The starting design was a 69-residue minibinder directed at a CYTH domain-containing protein from Kitasatospora. All structures and changes in binding described here were computed, not measured.

Target sequence: MGTERERKFLVTGEDWRAEAVSAHRIRQGFLSRDLERVVRIRVVDDRAGYLTVKGARSGISRPEYEYPIPVADAIEMLDRMCLPGRIDKVRHVCGADGYQLTVDEFGGVHQGLLLAEVEYDEGVTDAVLPGWLGTEVTDDDRYSNAVLAAGAVPGAAGAPEPTRGSRS

Starting design: MVLSHRIFPIYPNGILVLFAVEVYEEGGEIKARIEQLNEPDLDEALRRKVERRIRRKVRREIERVREMR

Predicted structure:
């Protein structure tokens, strides 16, 4: 069932902008990229901060703990404590029936990268997705937050990205 | 004992609704506590959509936690 999990796609062109109805700036970085103890700091719209801790895998899953934290603390941690490498993106929310659809518009070293995420409503198996979705990269770890934050070079600005591992 | 705690965004028609979901074990049973973190104005249809979406996320998170054990 391809609709029981979040799906991720590359996006090209500008047609998606007509469907966007809200936007949120996201900045994030890592205090640890150790796979046994991933620690991430995220700031949304300079108004909300979050701390995420992920433990080592147990089978195919890993423990996850995410909590709101004071935004001033999150900003200080991003500015002074996180490892080198940042994600700076605008998350655009698109209007859609039968699913949630976002387009992440990356800035900084990944400027030009557009990633869409689709999450289906319960019981939906046949919703029509927009024609502007490109290559599916759901299982490509190169498009994970951790890999992108480390500054991997995806290619020339504006060019389609090769398939990479990505989990966010 | 807390087994996971996650923040789930839901975007009904572009309106952000945030939930904290704590999955825990008590008396040998896995349970969940759900807290809505913000209170946007939603009409009845959007409230029902949010309810269905968060219920799905909670069910899947409980399944994920069971698979870790």
């Amino acid at each position: 069932m391809g609709t029981e999990r979040e799906r991720k796609f590359l996006v090209t062109g500008e047609d998606w902008r007509a469907e966007a109805v809200s936007a949120h700036r996201i900045r994030q970085g890592f205090l640890s990229r150790d796979l046994e103890r991933v620690v991430r700091i995220r700031v949304v719209d300079d108004r909300a901060g979050y701390l995420t801790v992920k433990g080592a895998r147990s089978g195919i899953s890993r423990p996850e703990y995410e909590y709101p934290i004071p935004v001033a603390d999150a900003i200080e941690m991003l500015d002074r404590m996180c490892l080198p490498g940042r994600i700076d993106k605008v998350r655009h929310v698109c209007g859609a029936d039968g699913y949630q659809l976002t387009v992440d518009e990356f800035g900084g070293v990944h400027q030009g990268l557009l990633l869409a995420e689709v999450e289906y409503d319960e019981g939906v198996t046949d919703a029509v997705l927009p024609g502007w979705l490109g290559t599916e990269v759901t299982d490509d770890d190169r498009y994970s937050n951790a890999v992108l934050a480390a500054g991997a070079v995806p290619g020339a600005a504006g060019a389609p990205e090769p398939t990479r591992g990505s989990r966010s | 004992m807390v087994l996971s705690h996650r923040i789930f965004p839901i975007y009904p028609n572009g309106i952000l609704v945030l939930f904290a979901v704590e999955v825990y074990e008590e008396g040998g049973e896995i349970k969940a506590r759900i807290e809505q973190l913000n209170e946007p104005d939603l009409d009845e249809a959007l409230r029902r959509k949010v309810e269905r979406r968060i219920r799905r996320k909670v069910r899947r998170e409980i399944e994920r936690v069971r698979e870790m054990r």

The binder's first strand lay along a target strand, with H5 pairing backbone to backbone with the target's E64 and E66. Its neighbours L3 and I7 added backbone hydrogen bonds, and R6 formed a salt bridge with target E64. In the following loop, the binder's Y11 rested on target V93, Q100 and T102. The binder's helix presented R53, R56, K57, R59 and R60 to an acidic patch made of target E4, E119, D121 and E122.

Each variant was built on, and compared with, the best design so far, called the incumbent. Mutations always refer to the binder.

## Variant 1: H5R

The H5R mutant was predicted to bind far less avidly than the starting design. Histidine had paired with target E64 and E66 and leaned against target Y67. With arginine, no reliable bound structure emerged, so there were no new contacts to explain the loss. The starting design remained the incumbent.

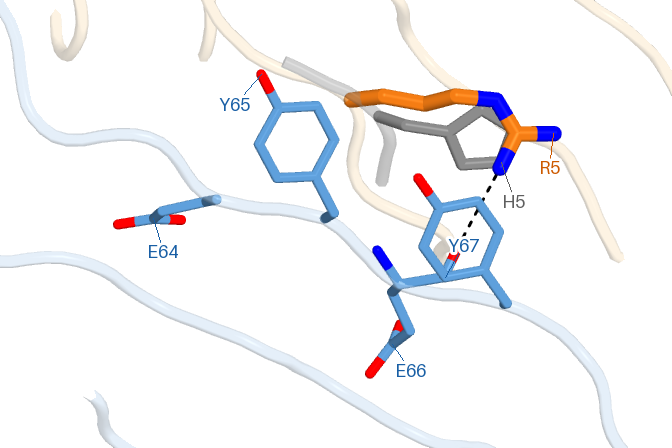
H5R beside target E64, E66 and Y67, with the old side chain in gray, the new one in orange and target residues in blue. In every panel, a dashed line is a polar contact in that particular model; only those that persist from model to model count as bonds in the text.

## Variant 2: M68W

After M68W, the modelled binder held on about as tightly as the incumbent. Near the end of the helix, methionine had lain against the target loop at S61, R62 and P63, with a backbone hydrogen bond to target S58. Tryptophan reproduced those contacts, its extra bulk apparently finding nothing more to grip. Methionine stayed.

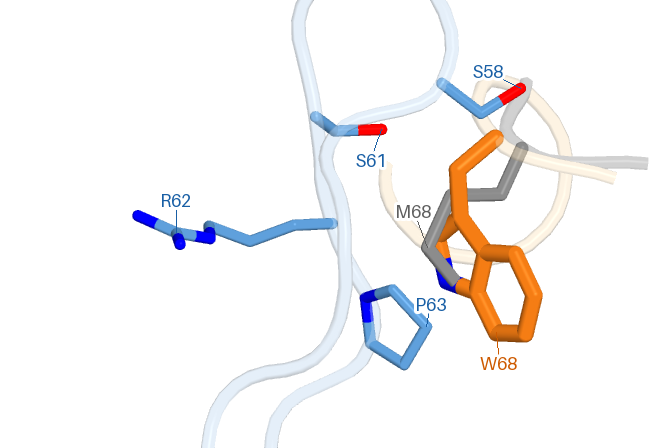
M68W next to target S58, S61, R62 and P63.

## Variant 3: R56M

R56M left predicted binding essentially as it was. This helix arginine had made a salt bridge with target E119 and hydrogen bonds to the backbone of target T3 and Y120. Methionine gave those up, kept the packing against target E122 and also touched target E4. The mutation was not adopted, but it suggested that this charge was dispensable.

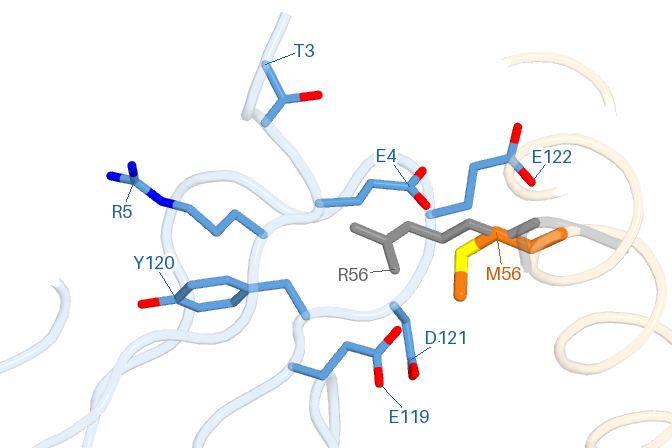
R56M among target T3, E4, E119, Y120 and E122.

## Variant 4: P9E

The P9E mutant was expected to bind more avidly than the incumbent. Proline, in the first strand, had only grazed target Q100, whereas glutamate formed salt bridges with target R42 and R91. Elsewhere, binder I7 traded contact with target P68 for Y67, and binder R56 lost its bond to target T3.

Pairing an acid with two arginines was the likely source of the gain, although removing proline, which generally fits strands poorly, may also have helped. P9E was carried forward.

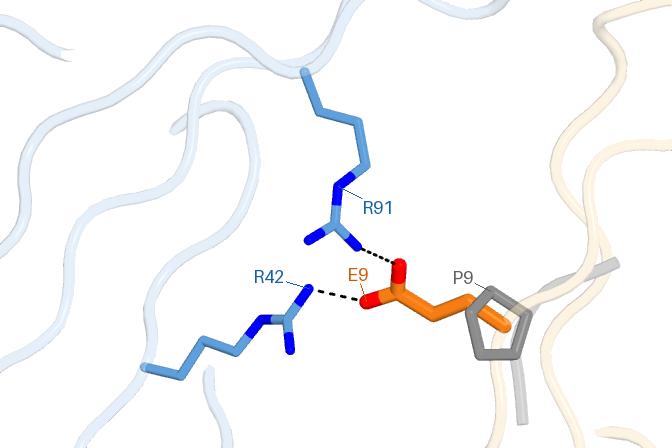
P9E with the target's R42 and R91.

## Variant 5: R53Q

With R53Q, the binder's computed grip was about as tight as the incumbent's. Arginine had reached from the helix to hydrogen-bond with target Q100 and form a salt bridge with target D121. Glutamine merely brushed both. Surface salt bridges compete with water and can be worth little, which may explain the indifference. Arginine was retained.

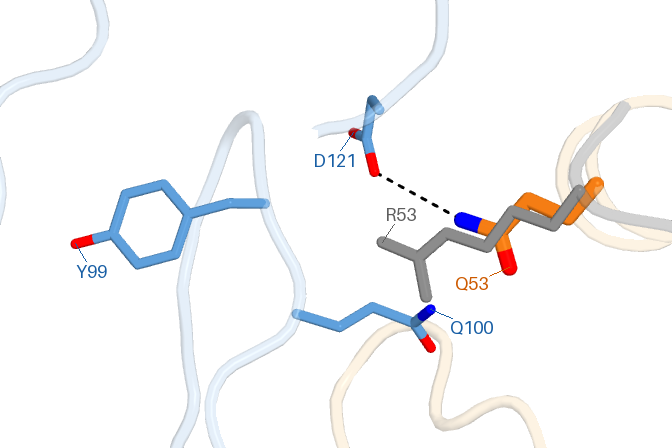
R53Q near target Y99, Q100 and D121.

## Variant 6: E9R+I10V+R60A

The predicted effect of E9R+I10V+R60A was to weaken binding sharply, and the binder could not be placed with confidence. E9 had bridged target R42 and R91, while its neighbour I10 had scarcely reached target Q100. On the helix, R60 had bonded to the backbone of target E4 and paired with target E6. Repulsion at position 9 was plausible, but this variant could not separate the three mutations. None was kept.

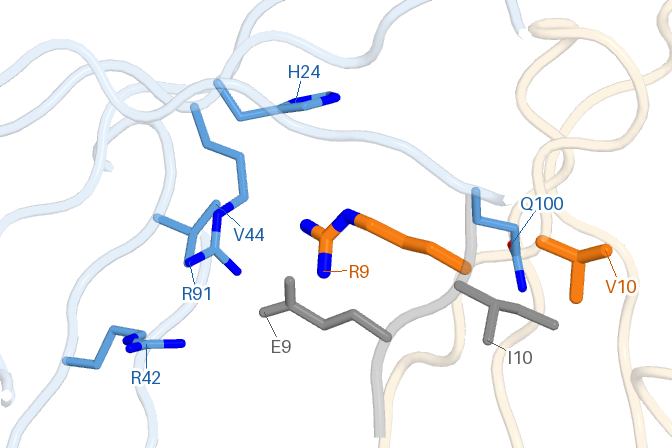
E9R and I10V with target H24, R42, V44, R91 and Q100.

## Variant 7: E9K

The E9K mutant was computed to bind far less avidly than the incumbent, and it too lacked a trustworthy pose. Here the charge reversal stood alone. Lysine could not replace glutamate's salt bridges to target R42 and R91 and was presumably repelled by them. Glutamate stayed.

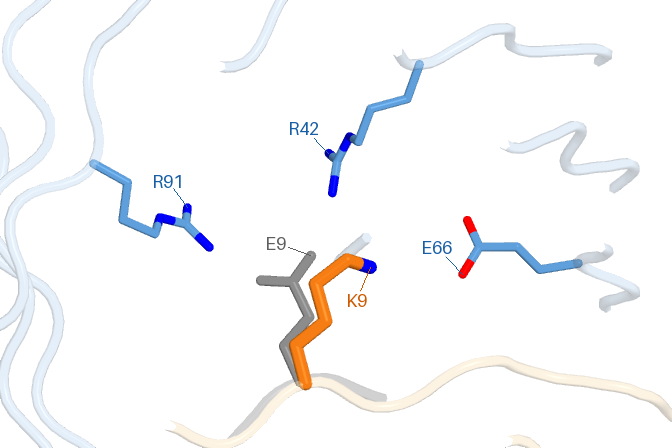
E9K beside target R42, E66 and R91.

## Variant 8: E63V

After E63V, the binder was predicted to hold on about as tightly as the incumbent. The helix glutamate had touched target M1, and valine found no lasting partner. Binder I7 also lost contact with target Y67. Neither contact seemed to matter much here, and the incumbent stood.

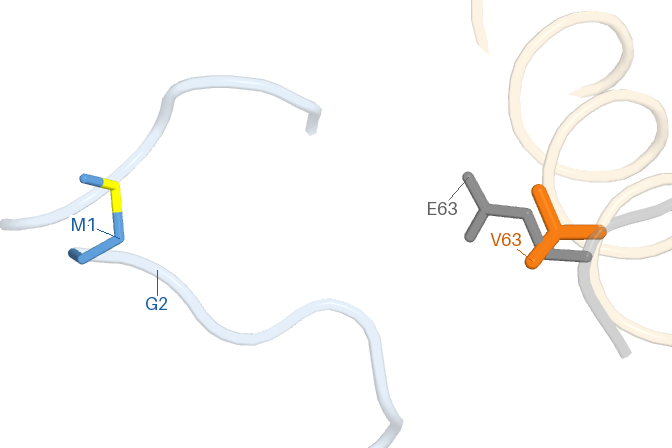
E63V near the target's M1 and G2.

## Variant 9: H5R

H5R, now made in the design carrying E9, greatly strengthened predicted binding. Arginine kept histidine's hydrogen bonds with target E64 and E66 and its packing against target Y67. The differences lay elsewhere: binder I7 regained target P68, E9 added a hydrogen bond to target Y50, and G14 added a backbone bond to target H24, while Y11 lost target T102.

The same mutation had fared very badly in the starting design, which differed only at position 9. One reading is that E9 anchored the strand well enough for arginine to become useful, so a mutation rejected in one background can deserve a retest in another. H5R joined P9E in the incumbent.

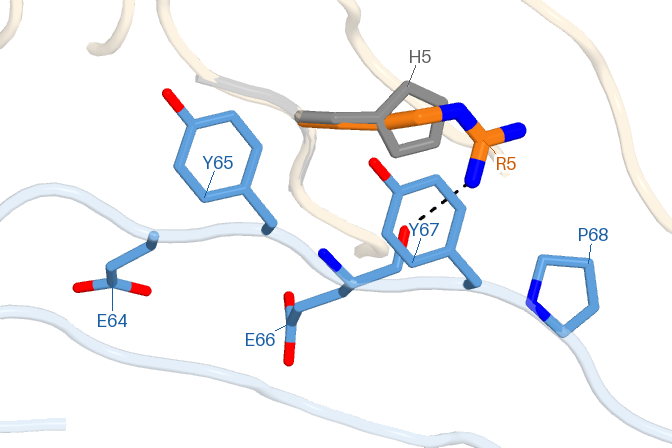
H5R alongside the target strand from E64 to P68.

## Variant 10: R56Q

The R56Q mutant was expected to bind much as the incumbent did. Glutamine lost the salt bridge to target E119 and the bond to the backbone of target E4. It still lay against target E122 and hydrogen-bonded to the backbone of target Y120 and E122. The exchange appeared even and was not adopted.

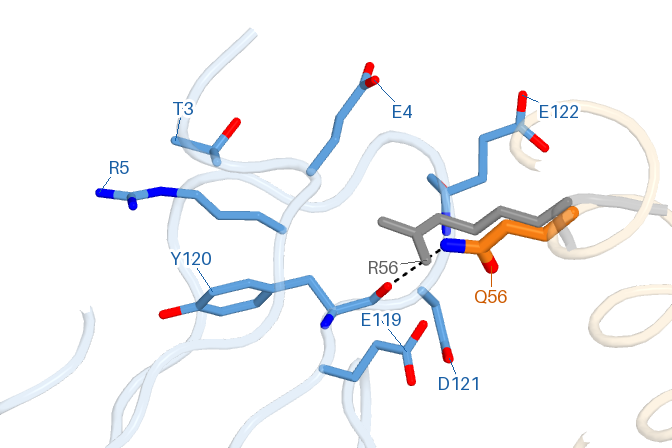
R56Q among target E4, E119, Y120 and E122.

## Variant 11: L18R

After L18R, the modelled binder held on far more loosely than the incumbent. Leucine, on the second strand, had packed against target Y50. Arginine kept that contact and added a hydrogen bond to it, while binder Y11 and L16 picked up target T102 and H24, respectively. However, binder E9 lost its salt bridge to target R91, and G14 its bond to target H24.

The added positive charge may have disturbed the pairing around E9, or been costly to shield from water where leucine had sat. Leucine was retained.

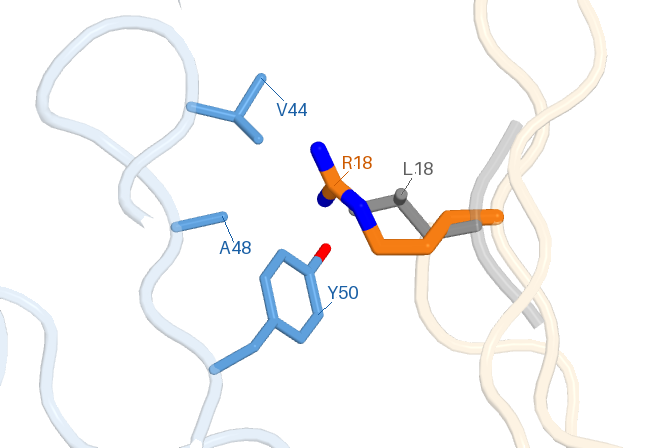
L18R with target V44, A48 and Y50.

## Variant 12: R56I

R56I made no clear difference to computed binding. Isoleucine rested against target D121 and E122, giving up arginine's polar links to target E4 and E119. Nearby, binder R53 moved its hydrogen bond from target Q100 to the backbone of target E119. Position 56 again looked tolerant, and the incumbent was unchanged.

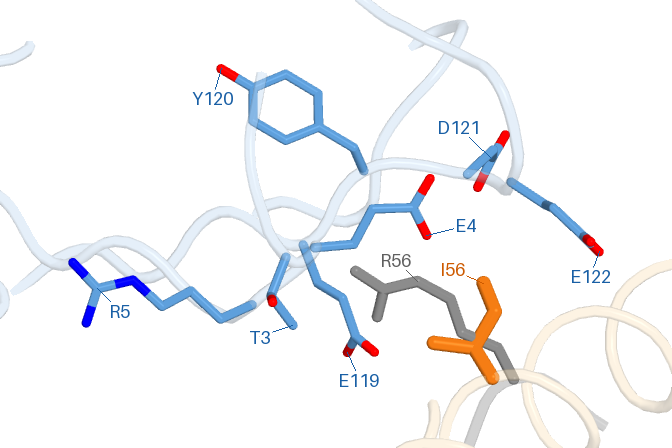
R56I among target E4, E119, D121 and E122.

## Variant 13: E67M

The E67M mutant was predicted to bind about as avidly as the incumbent. Glutamate, late in the helix, had no stable partner on the target. Methionine reached target I60, and binder R64 gained a hydrogen bond to target S61. These additions apparently counted for little, and the mutation was set aside.

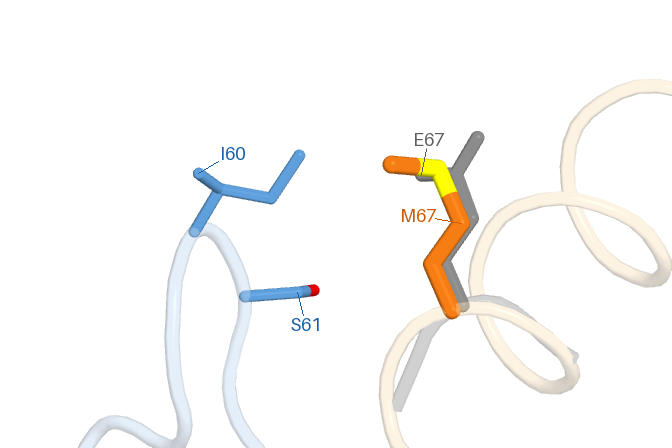
E67M next to target I60 and S61.

## Variant 14: P40V+R56M+M68L

After P40V+R56M+M68L, the binder was expected to hold on more tightly than the incumbent. Loop position 40 made no persistent target contact before or after. M56 packed against target E119 and E122, replacing arginine's salt bridge and hydrogen bond. L68 covered target S61, R62 and P63, where the incumbent's methionine had reached only the first two. Binder R5 also gained packing against target E66.

A closer fit of the helix or an indirect effect of the loop could have contributed. R56M alone had been neutral in an earlier background, and no single mutation could be credited. All three were carried forward.

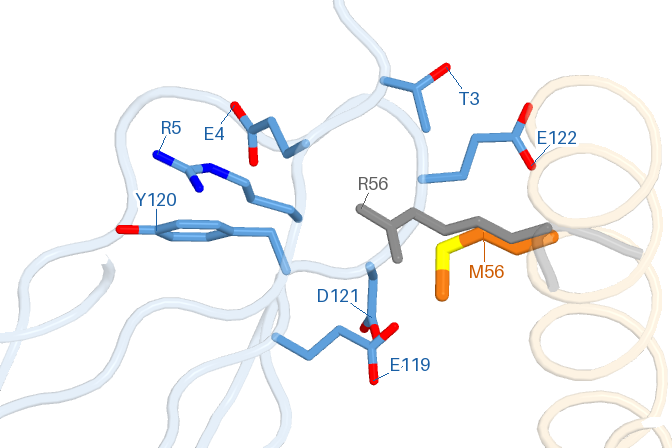
R56M with target E4, E119, D121 and E122.

## Variant 15: R5H+R6N+R53T

R5H+R6N+R53T greatly weakened predicted binding. Histidine preserved the strand pairing but lost the packing against target E66. N6 offered target E64 a hydrogen bond in place of a salt bridge and packing, and T53 lost touch with target Q100 and D121.

Each mutation removed an arginine from beside an acidic residue. Undoing H5R probably contributed, given its earlier effect, but the shares could not be separated. The incumbent stood.

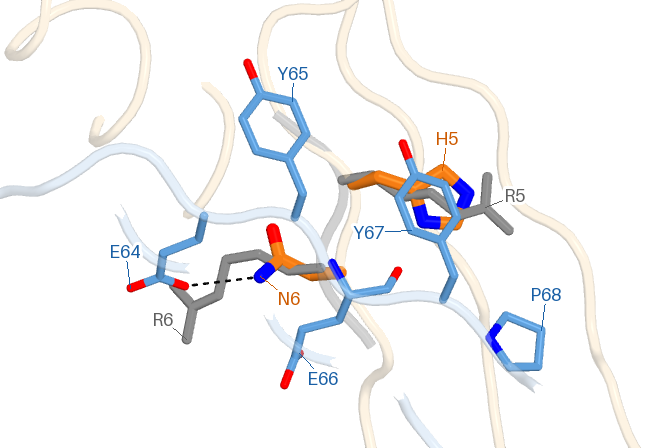
R5H and R6N along the target strand from E64 to P68.

## Variant 16: R5E+R6H+I7Y

The R5E+R6H+I7Y mutant was computed to bind far less avidly than the incumbent, with no dependable bound structure. R5 and R6 had lain against target E66 and E64, and I7 had nestled among target Y50, E66, Y67 and P68. Charge repulsion, a lost salt bridge and crowding by tyrosine were all possible causes, though none was isolated. The variant was discarded.

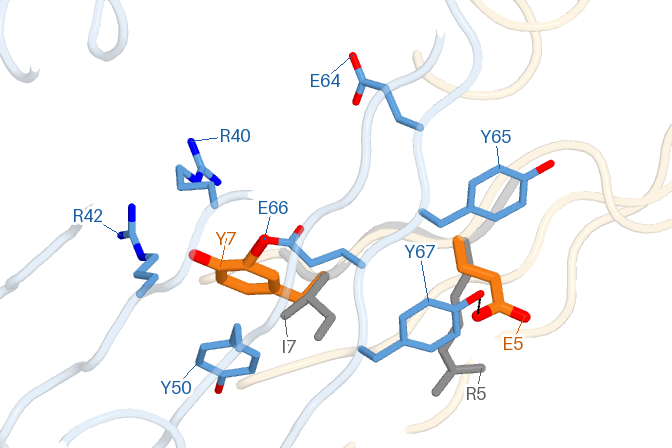
R5E and I7Y with target R40, R42, Y50 and E64 to Y67.

## Variant 17: V2R+M56I+L68R

After V2R+M56I+L68R, the modelled binder held on more loosely than the incumbent. At the start of the first strand, valine had hardly met target Y65, whereas arginine packed against it and hydrogen-bonded to target Y67. However, I56 lost contact with target E119, R68 with target S61, and binder R5 no longer packed against target E66. The lost packing may have outweighed the gain, and none of these mutations was kept.

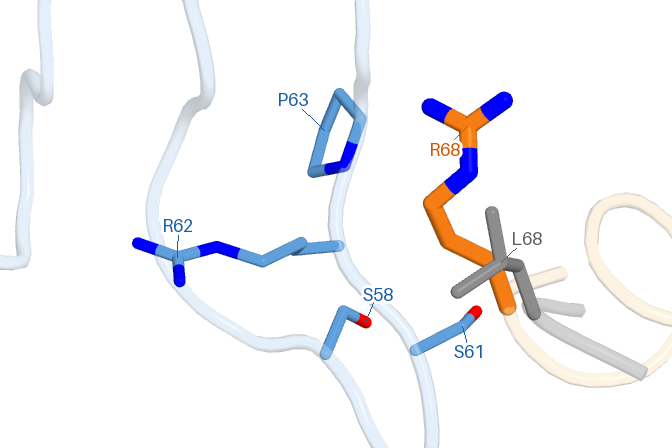
L68R beside target S58, S61, R62 and P63.

## The resulting design

The best design was variant 14, carrying H5R+P9E+P40V+R56M+M68L relative to the start. It was predicted to bind far better than the starting design, with a confidently modelled interface.

Final sequence: MVLSRRIFEIYPNGILVLFAVEVYEEGGEIKARIEQLNEVDLDEALRRKVERRIRMKVRREIERVRELR

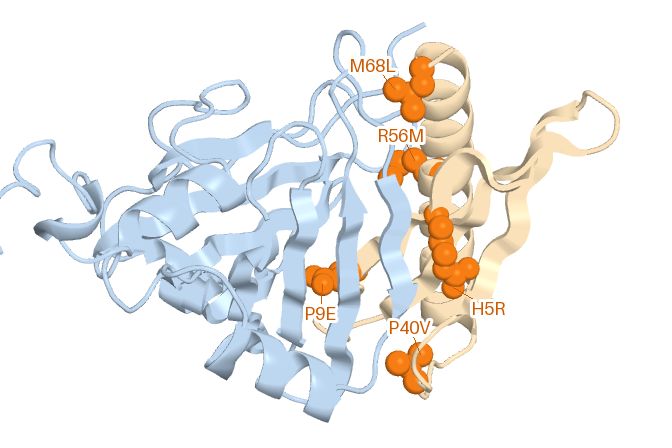
The whole final complex, with the target in pale blue, the binder in pale orange and side chains that differ from the start as orange spheres.

The predictions favored a binder strand paired with the target's E64 to E66 and carrying charges matched to their local surroundings. That meant arginines at binder positions 5 and 6 beside the target's glutamates, and glutamate at 9 facing target R42 and R91, with R5 helping only once E9 was present. Binder I7, Y11 and L18 supplied nonpolar or aromatic packing, although positions 6, 7 and 11 were never varied alone.

On the helix, the favored design kept K57, R59 and R60 against the target's acidic patch and a nonpolar residue at 68 against its S61 to P63 loop. Position 56 accepted charged, polar and nonpolar side chains, and single changes at 53, 63 and 67 made little difference. The predictions argued against a positive charge at 9, arginine at 18, and combinations that stripped the arginines from 5 and 6.